# Fitting a nanobody to a fungal inhibitor I9 domain

How can a binder cover an oily patch while satisfying the polar groups around it? Burying hydrocarbon is favorable, but stripping water from a charge is costly unless a partner replaces it. This site, on an inhibitor I9 domain-containing protein from Tulasnella calospora MUT 4182, sets aliphatic and aromatic side chains beside acidic ones.

The target, possibly one domain of the protein: MSTTGTPTAPRGDGSANYIVVFKTNATQDEISSFIRGVKDQGATVNHTYTNAFKGFSAMMKPAHMRSLREHNIIEYIEPDQIVTISPANPTPQAAEPQK

The starting nanobody: QVQLVESGGGSVQAGGSLRLSCAASGYTESIFLMAWFRQAPGKGDERVAVILRRGGTTNYADSVKGRFTISQDNAKNTVYLQMNSLKPEDTALYYCASARFNGGLLQYPNWGQGTQVTVSS

Co-folded model of the target and the binder:
């Protein structure tokens, strides 16, 4: 059971959480510039991933997500899941593997 | 709940090859990526290979790059690890794991029991 702060709920403006996956050949400069542009256009970037794959999670409107999906450094974008607290011991984890 | 079952381990002489399989069953639509880990005696866990189920992007540890290849058959919910040019230091218990996102966090909720690989000189 998590006792940390309340997770951010989806915004009522139609924004949803997405996982954005970069192509393997995307450079760090391209990734940094891309993420900056996404923030400038109103998305909330929650996490960046660099270990198992290159990507980020963000809250954005579906129209914004669809415009990004065709960008040449993007492999794909998919919805993030939000899991409710379970009666077992839920273990939210960082983007890197444990064990 | 996802269940993972490894197979294909065994003993082989240095320079040989083995192919490991990891079959996933259950709620497999939640899987974002599959990974192979290994644990050698006296060492911690090492993630040797990763494959994203959508798009098939792969990533490898430097220690196995060029020798190991991860692949998948999504119709069978199975991933494979082709291990070529095996060395005695590749001796380890090999585990597969599945990962999912939960609110932007990548979690590894499911692990197989492992399959032993032993490489002799």
């Amino acid at each position: 059971m998590s006792t940390t702060g309340t997770p951010t709920a989806p915004r009522g403006d139609g924004s949803a959480n997405y996982i954005v996956v970069f192509k393997t050949n995307a450079t760090q400069d391209e990734i940094s510039s891309f993420i900056r542009g996404v923030k400038d256009q109103g998305a909330t970037v929650n996490h960046t991933y660099t270990n198992a794959f290159k990507g980020f999670s963000a809250m954005m409107k579906p129209a914004h997500m669809r415009s990004l999906r065709e960008h040449n450094i993007i492999e794909y974008i998919e919805p993030d899941q939000i899991v409710t607290i379970s009666p077992a011991n839920p273990t939210p984890q960082a983007a890197e593997p444990q064990k | 709940q996802v269940q993972l079952v490894e197979s294909g381990g065994g003993s082989v002489q240095a320079g040989g090859s083995l192919r490991l399989s990891c079959a996933a069953s259950g709620y497999t639509e939640s899987i974002f990526l599959m990974a192979w880990f290994r644990q050698a005696p006296g060492k911690g866990d090492e993630r040797v290979a990763v494959i994203l189920r959508r798009g098939g992007t792969t990533n490898y540890a430097d220690s196995v790059k060029g020798r190991f290849t991860i692949s998948q058959d999504n119709a069978k919910n199975t991933v494979y690890l082709q291990m070529n040019s095996l060395k005695p230091e590749d001796t380890a218990l090999y585990y597969c794991a599945s990962a999912r996102f939960n609110g932007g966090l990548l979690q590894y909720p499911n692990w197989g029991q492992g399959t032993q690989v032993t490489v002799s000189s």

All structures and binding effects described here are computed predictions, not measurements. Numbering runs sequentially along each chain, without an antibody scheme. Every mutation is in the binder, and each variant is compared with the parent sequence, the best design up to that point.

## The CDR2 and CDR3 loops

What follows from changing glycine 55 to arginine and phenylalanine 101 to isoleucine, when Gly55 grazes target Glu75 and Tyr76, and Phe101 rests on target Ile19, Tyr49 and Phe53?

The pair is predicted to stabilize the complex and becomes the parent sequence. Arg55 lies against Tyr76, while Ile101 keeps Ile19 and Tyr49. Binder Leu33 now reaches Phe53, though binder Phe32 leaves target Val21. Arginine's long chain may cover the tyrosine ring usefully, but neither mutation can be credited alone.

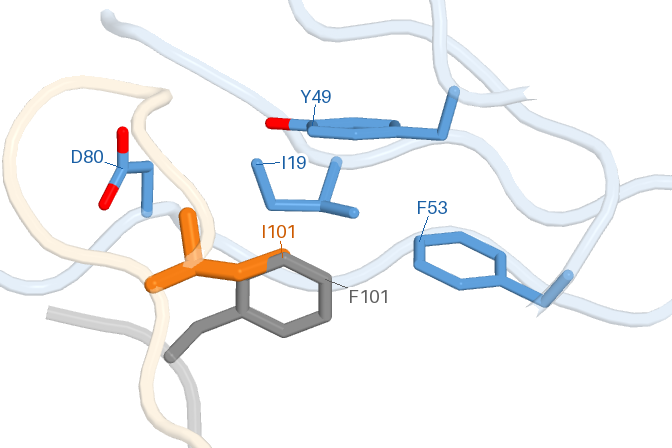
Phenylalanine 101 to isoleucine beside target Ile19, Tyr49 and Phe53, with the old side chain gray, the new one orange and target residues blue. Each close-up shows one of several predicted models, with close polar atoms joined by dashes; the text follows the consensus of the predictions, so the two can differ.

Thr57 skims target Thr24, Glu75 and Tyr76, and Asn102 skims target Asp80, Ile82 and Val83. What about threonine 57 to serine with asparagine 102 to threonine?

Predicted binding is essentially unchanged, and the parent sequence stays. Ser57 only brushes Glu75, and Thr102 settles against Ile82. Such small polar swaps at the rim probably matter little.

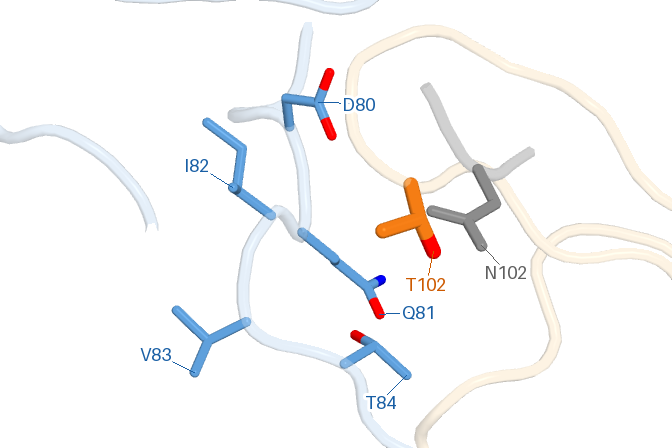
Asparagine 102 to threonine, near target Asp80, Ile82 and Val83.

Arg100 leans on target Ile85, and the Gly103 backbone hydrogen-bonds to target Asp80. How does arginine 100 to methionine fare with glycine 103 to isoleucine?

This variant is predicted to diminish binding. Met100 hardly reaches target Val83, Ile103 loses the hydrogen bond, and binder Ile101 leaves target Tyr49. A branched residue may distort the loop, or the arginine may be missed.

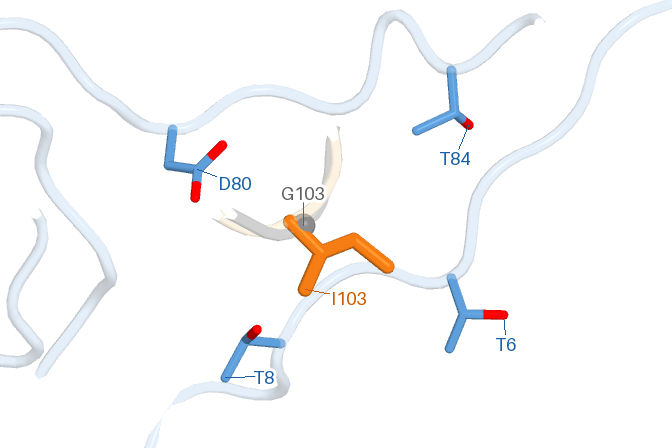
Glycine 103 to isoleucine near target Asp80 and Thr84, with the old binder laid onto the new pose.

## The patch around target Phe53

Phe32, in CDR1, sits against target Ile19, Phe53 and Glu78. What does phenylalanine 32 to leucine do?

It is predicted to destabilize the complex severely, and no reliable binding arrangement emerges. Leucine is also hydrophobic, so the patch seems to need the ring's size and flat shape.

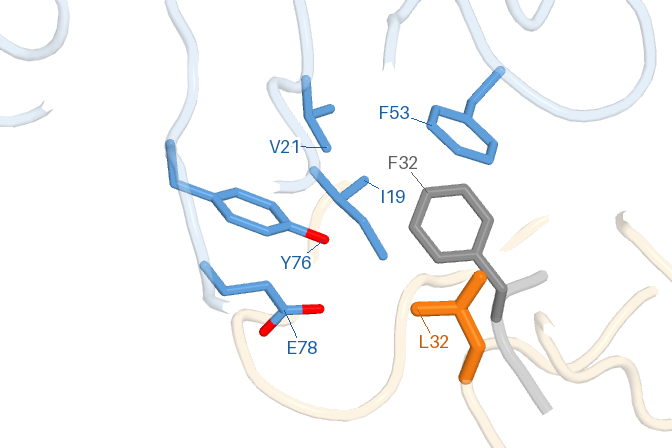
Phenylalanine 32 to leucine, with target Ile19, Phe53 and Glu78.

What if phenylalanine 32 to leucine is joined by arginine 54 to histidine, where Arg54 lies on target Tyr76 and forms a salt bridge with target Glu78?

Predicted binding is greatly diminished, with the binder's placement uncertain. Leu32 alone does as much, so little is learned about histidine.

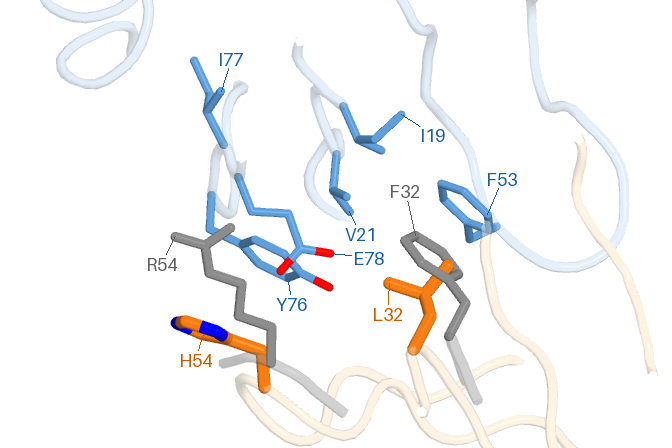
Phenylalanine 32 to leucine and arginine 54 to histidine, with target Phe53, Tyr76 and Glu78.

With Phe32 on that same patch and Ile101 on target Ile19 and Tyr49, what comes of phenylalanine 32 to tryptophan and isoleucine 101 to valine?

The complex is predicted to be strongly destabilized. Trp32 keeps target Ile19 and Phe53 but loses Glu78, and Val101 loses Tyr49. The larger ring may fit poorly, the shorter chain may leave a gap, or both.

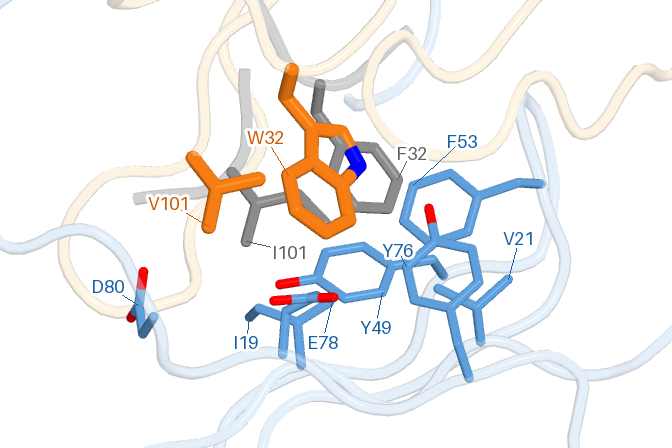
Phenylalanine 32 to tryptophan and isoleucine 101 to valine, with target Ile19, Tyr49 and Phe53.

Leu106 touches target Tyr49, near the patch that Phe32 covers. How do phenylalanine 32 to tyrosine and leucine 106 to arginine perform?

They are predicted to diminish binding sharply, leaving no dependable model. Each brings a polar group toward oily surface, which may be costly.

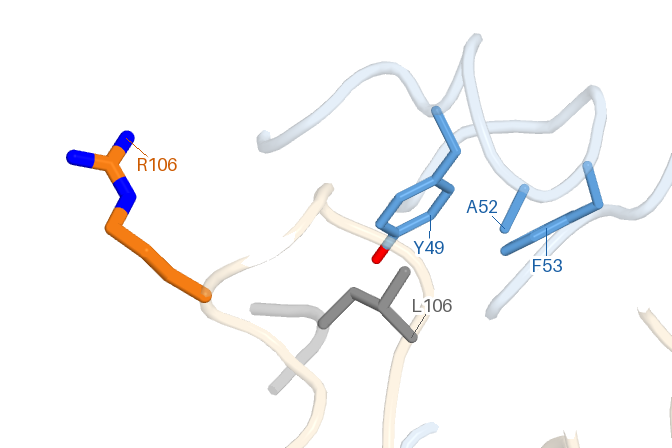
Leucine 106 to arginine near target Tyr49 and Phe53, with the variant laid onto the earlier design's pose.

Leu52 nestles against target Val21 and Phe53, while Leu105 grazes target His47 and Tyr49. What happens with leucine 52 to alanine and leucine 105 to methionine?

Severe destabilization is predicted, and the binder finds no clear position. Alanine probably leaves the patch underfilled, though methionine may contribute.

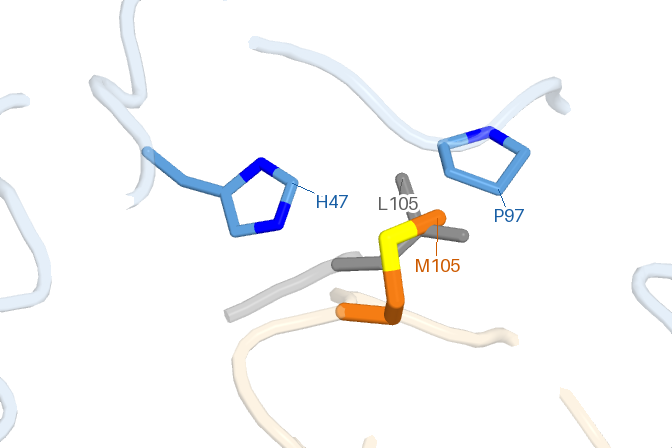
Leucine 105 to methionine, near target His47 and Pro97.

What about leucine 52 to aspartate with arginine 55 to phenylalanine, replacing the residues on target Val21 and Phe53 and on target Tyr76, respectively?

Binding is predicted to fall steeply, with no trustworthy geometry. Burying a carboxylate against hydrocarbon is a likely penalty, and the effect of Phe55 cannot be separated.

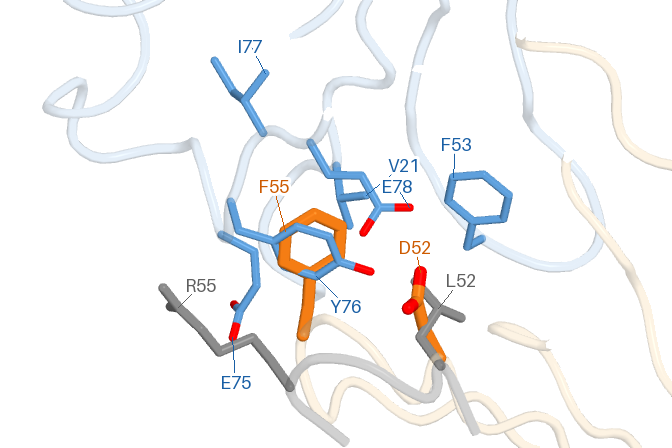
Leucine 52 to aspartate and arginine 55 to phenylalanine near target Val21, Phe53 and Tyr76, with the variant laid onto the earlier design's pose.

## The CDR3 glycines and the neighboring patch

Gly104 makes backbone hydrogen bonds to target Tyr49 and Asp80, and Phe32 covers target Ile19 and Phe53. What results from phenylalanine 32 to histidine with glycine 104 to tyrosine?

The pair is predicted to destabilize the complex greatly, and no convincing structure forms. Histidine may be too small and polar for the patch, and tyrosine may crowd the loop.

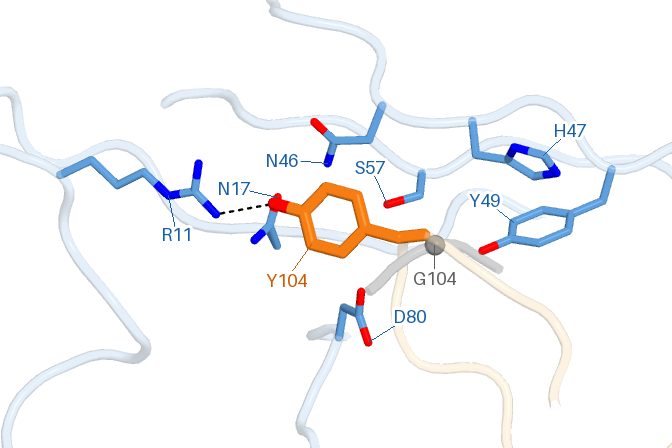
Glycine 104 to tyrosine, with target Asn17, Tyr49, Ser57 and Asp80.

Given Leu52 on target Val21 and Phe53, and Gly103 bonded to target Asp80, how do leucine 52 to proline and glycine 103 to isoleucine fare?

A large loss of binding is predicted, with the docking unresolved. Ile103 appeared earlier in a milder loss, so proline, which restricts the backbone, plausibly adds damage.

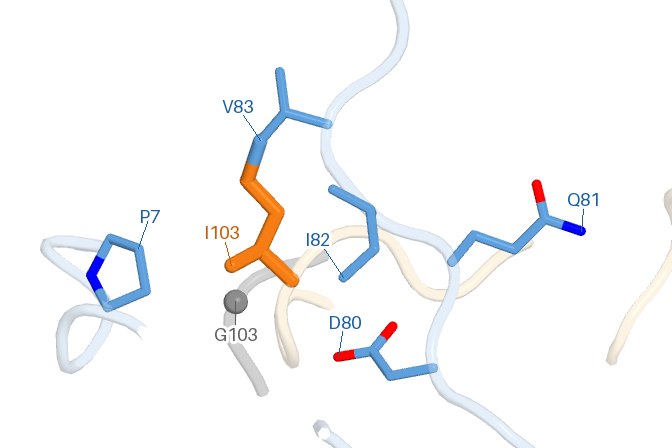
Glycine 103 to isoleucine, near target Asp80, Gln81 and Ile82.

What follows from leucine 52 to isoleucine and arginine 54 to isoleucine, when Leu52 touches target Val21 and Phe53, and Arg54 engages target Tyr76 and Glu78?

This variant is predicted to destabilize the complex. Ile52 keeps both contacts and adds Tyr76. Ile54 also meets Tyr76 but cannot form the salt bridge with Glu78, the likelier source of the loss.

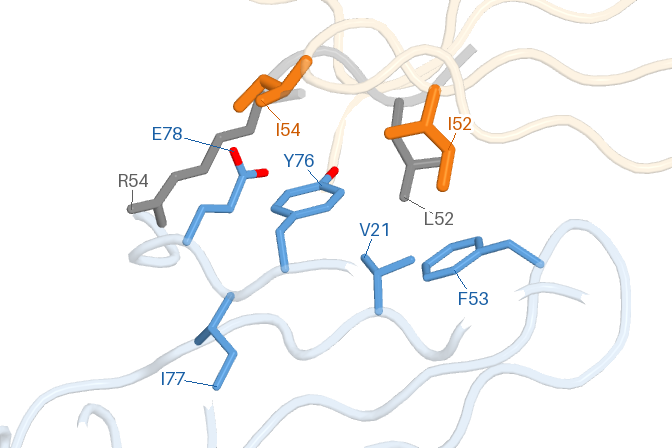
Leucine 52 and arginine 54 each to isoleucine, with target Val21, Phe53, Tyr76 and Glu78.

Both glycines hydrogen-bond to target Asp80, and Gly104 also to target Tyr49. What do glycine 103 to serine and glycine 104 to asparagine do?

Predicted stability holds about level, so the parent sequence remains. The binder shifts, and both bonds to Asp80 disappear. Asn104 keeps the Tyr49 bond and adds bonds to target Asn17 and Ser57, which may compensate.

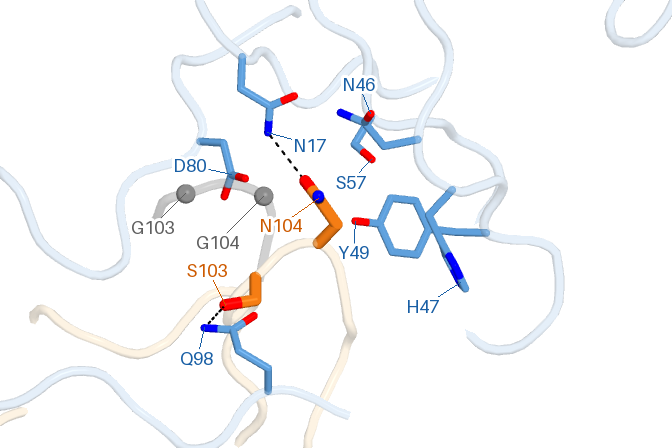
Glycine 103 to serine and glycine 104 to asparagine, with target Asn17, Tyr49, Ser57 and Asp80.

What about phenylalanine 32 to isoleucine with glycine 103 to glutamate, altering the contacts with target Ile19 and Phe53 and with target Asp80?

They are predicted to diminish binding drastically, and no credible complex results. Isoleucine lacks the ring, as leucine did, and glutamate may be repelled by Asp80.

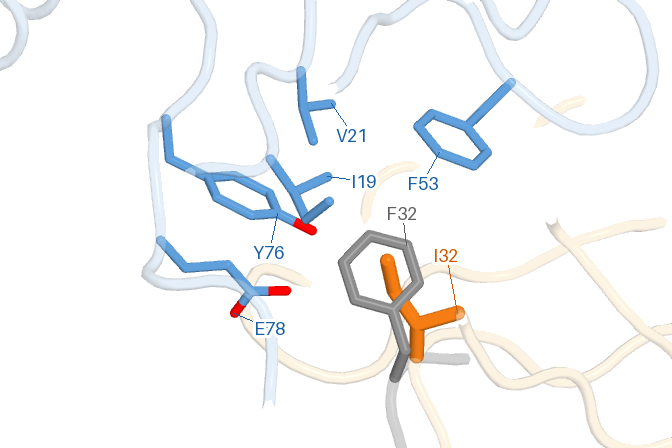
Phenylalanine 32 to isoleucine, with target Ile19, Val21 and Phe53.

## The rim and its adjoining contacts

Asn102 only brushes target Asp80, Ile82 and Val83. What does asparagine 102 to arginine do?

It is predicted to boost binding and is carried forward. Arg102 lightly touches target Asp80, Gln81 and Val83, and binder Ile101 regains target Phe53. These contacts hardly explain the gain, although positive charge near Asp80 may help.

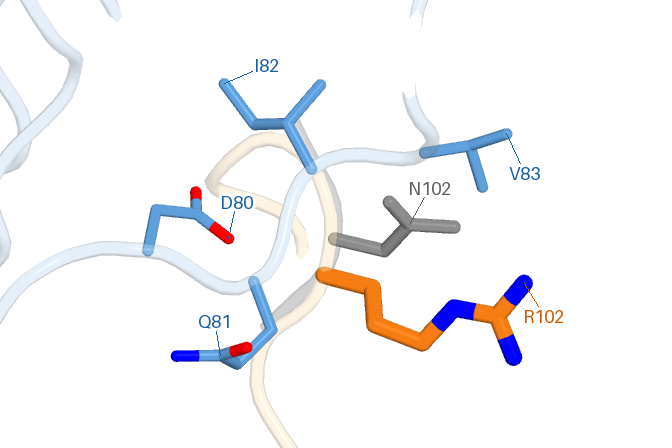
Asparagine 102 to arginine, near target Asp80, Gln81 and Val83.

Leu52 now touches target Val21, Phe53 and Tyr76, and Gly104 still bonds to target Tyr49 and Asp80. How does leucine 52 to phenylalanine fare with glycine 104 to asparagine?

The prediction is a heavily destabilized complex of uncertain shape. Asn104 was tolerated earlier, albeit with different neighbors, so an oversized Phe52 is the stronger suspect.

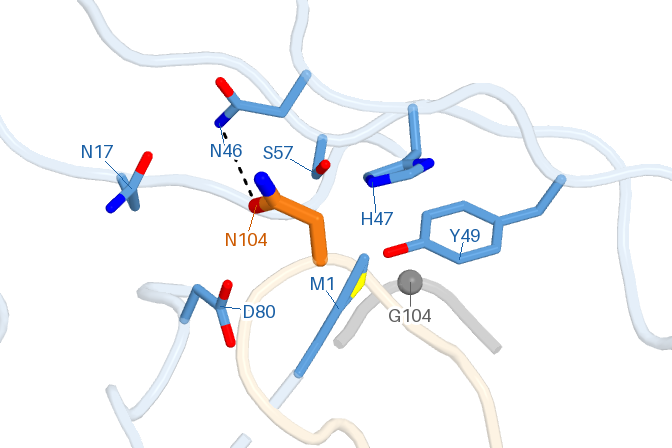
Glycine 104 to asparagine, with target Asn17, Tyr49, Ser57 and Asp80.

Tyr27 has no lasting target contact, and Thr58 grazes target Thr24. What comes of tyrosine 27 to methionine with threonine 58 to leucine?

Together they are predicted to boost binding, and both are kept. Met27 makes no steady contact, while the Leu58 backbone hydrogen-bonds to Thr24. Elsewhere, binder Phe37 and Asp45 engage target Lys99, and binder Leu105 meets target Ala95. Neither new side chain makes these contacts, so the effect may be indirect.

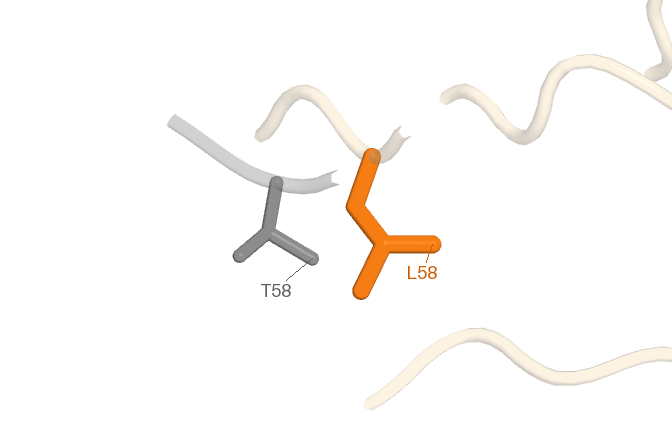
Threonine 58 to leucine, with no target residue close enough to be drawn.

## The whole interface

The best design carries Met27, Arg55, Leu58, Ile101 and Arg102. It is predicted to bind far better than the start, with a confidently modelled interface.

Its sequence: QVQLVESGGGSVQAGGSLRLSCAASGMTESIFLMAWFRQAPGKGDERVAVILRRRGTLNYADSVKGRFTISQDNAKNTVYLQMNSLKPEDTALYYCASARIRGGLLQYPNWGQGTQVTVSS

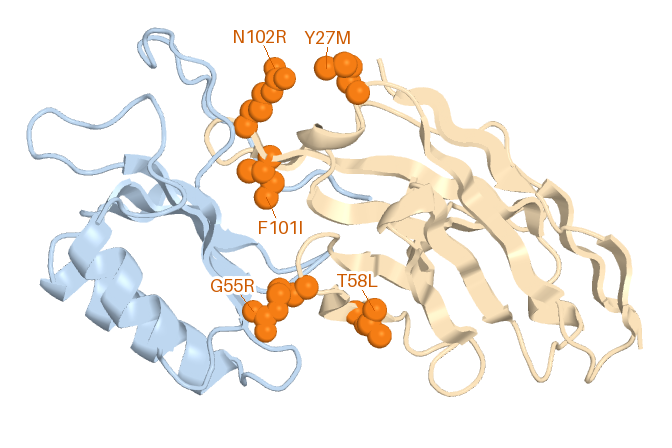
The final complex, with the target pale blue, the binder pale orange and side chains that differ from the start as orange spheres.

The predictions favor closely fitted hydrophobic cover over target Ile19, Val21, Tyr49 and Phe53, supplied by binder Phe32, Leu52 and Ile101. Every variant replacing Phe32 or Leu52 lost predicted binding, though only Leu32 was tested alone.

Around this core, they favor arginines: binder Arg54 pairing with target Glu78, Arg55 lying on target Tyr76, and Arg102 near target Asp80. Binder Arg47 and Asn59 hydrogen-bond to the target backbone around Asn51, but were never varied. Binder positions 103 and 104 suit glycine, with serine and asparagine tolerated as a pair.

The changes to avoid, on these predictions, are resizing the core side chains, putting polar groups on the oily patch, removing the Glu78 salt bridge, and placing bulky or acidic residues at the two CDR3 glycines.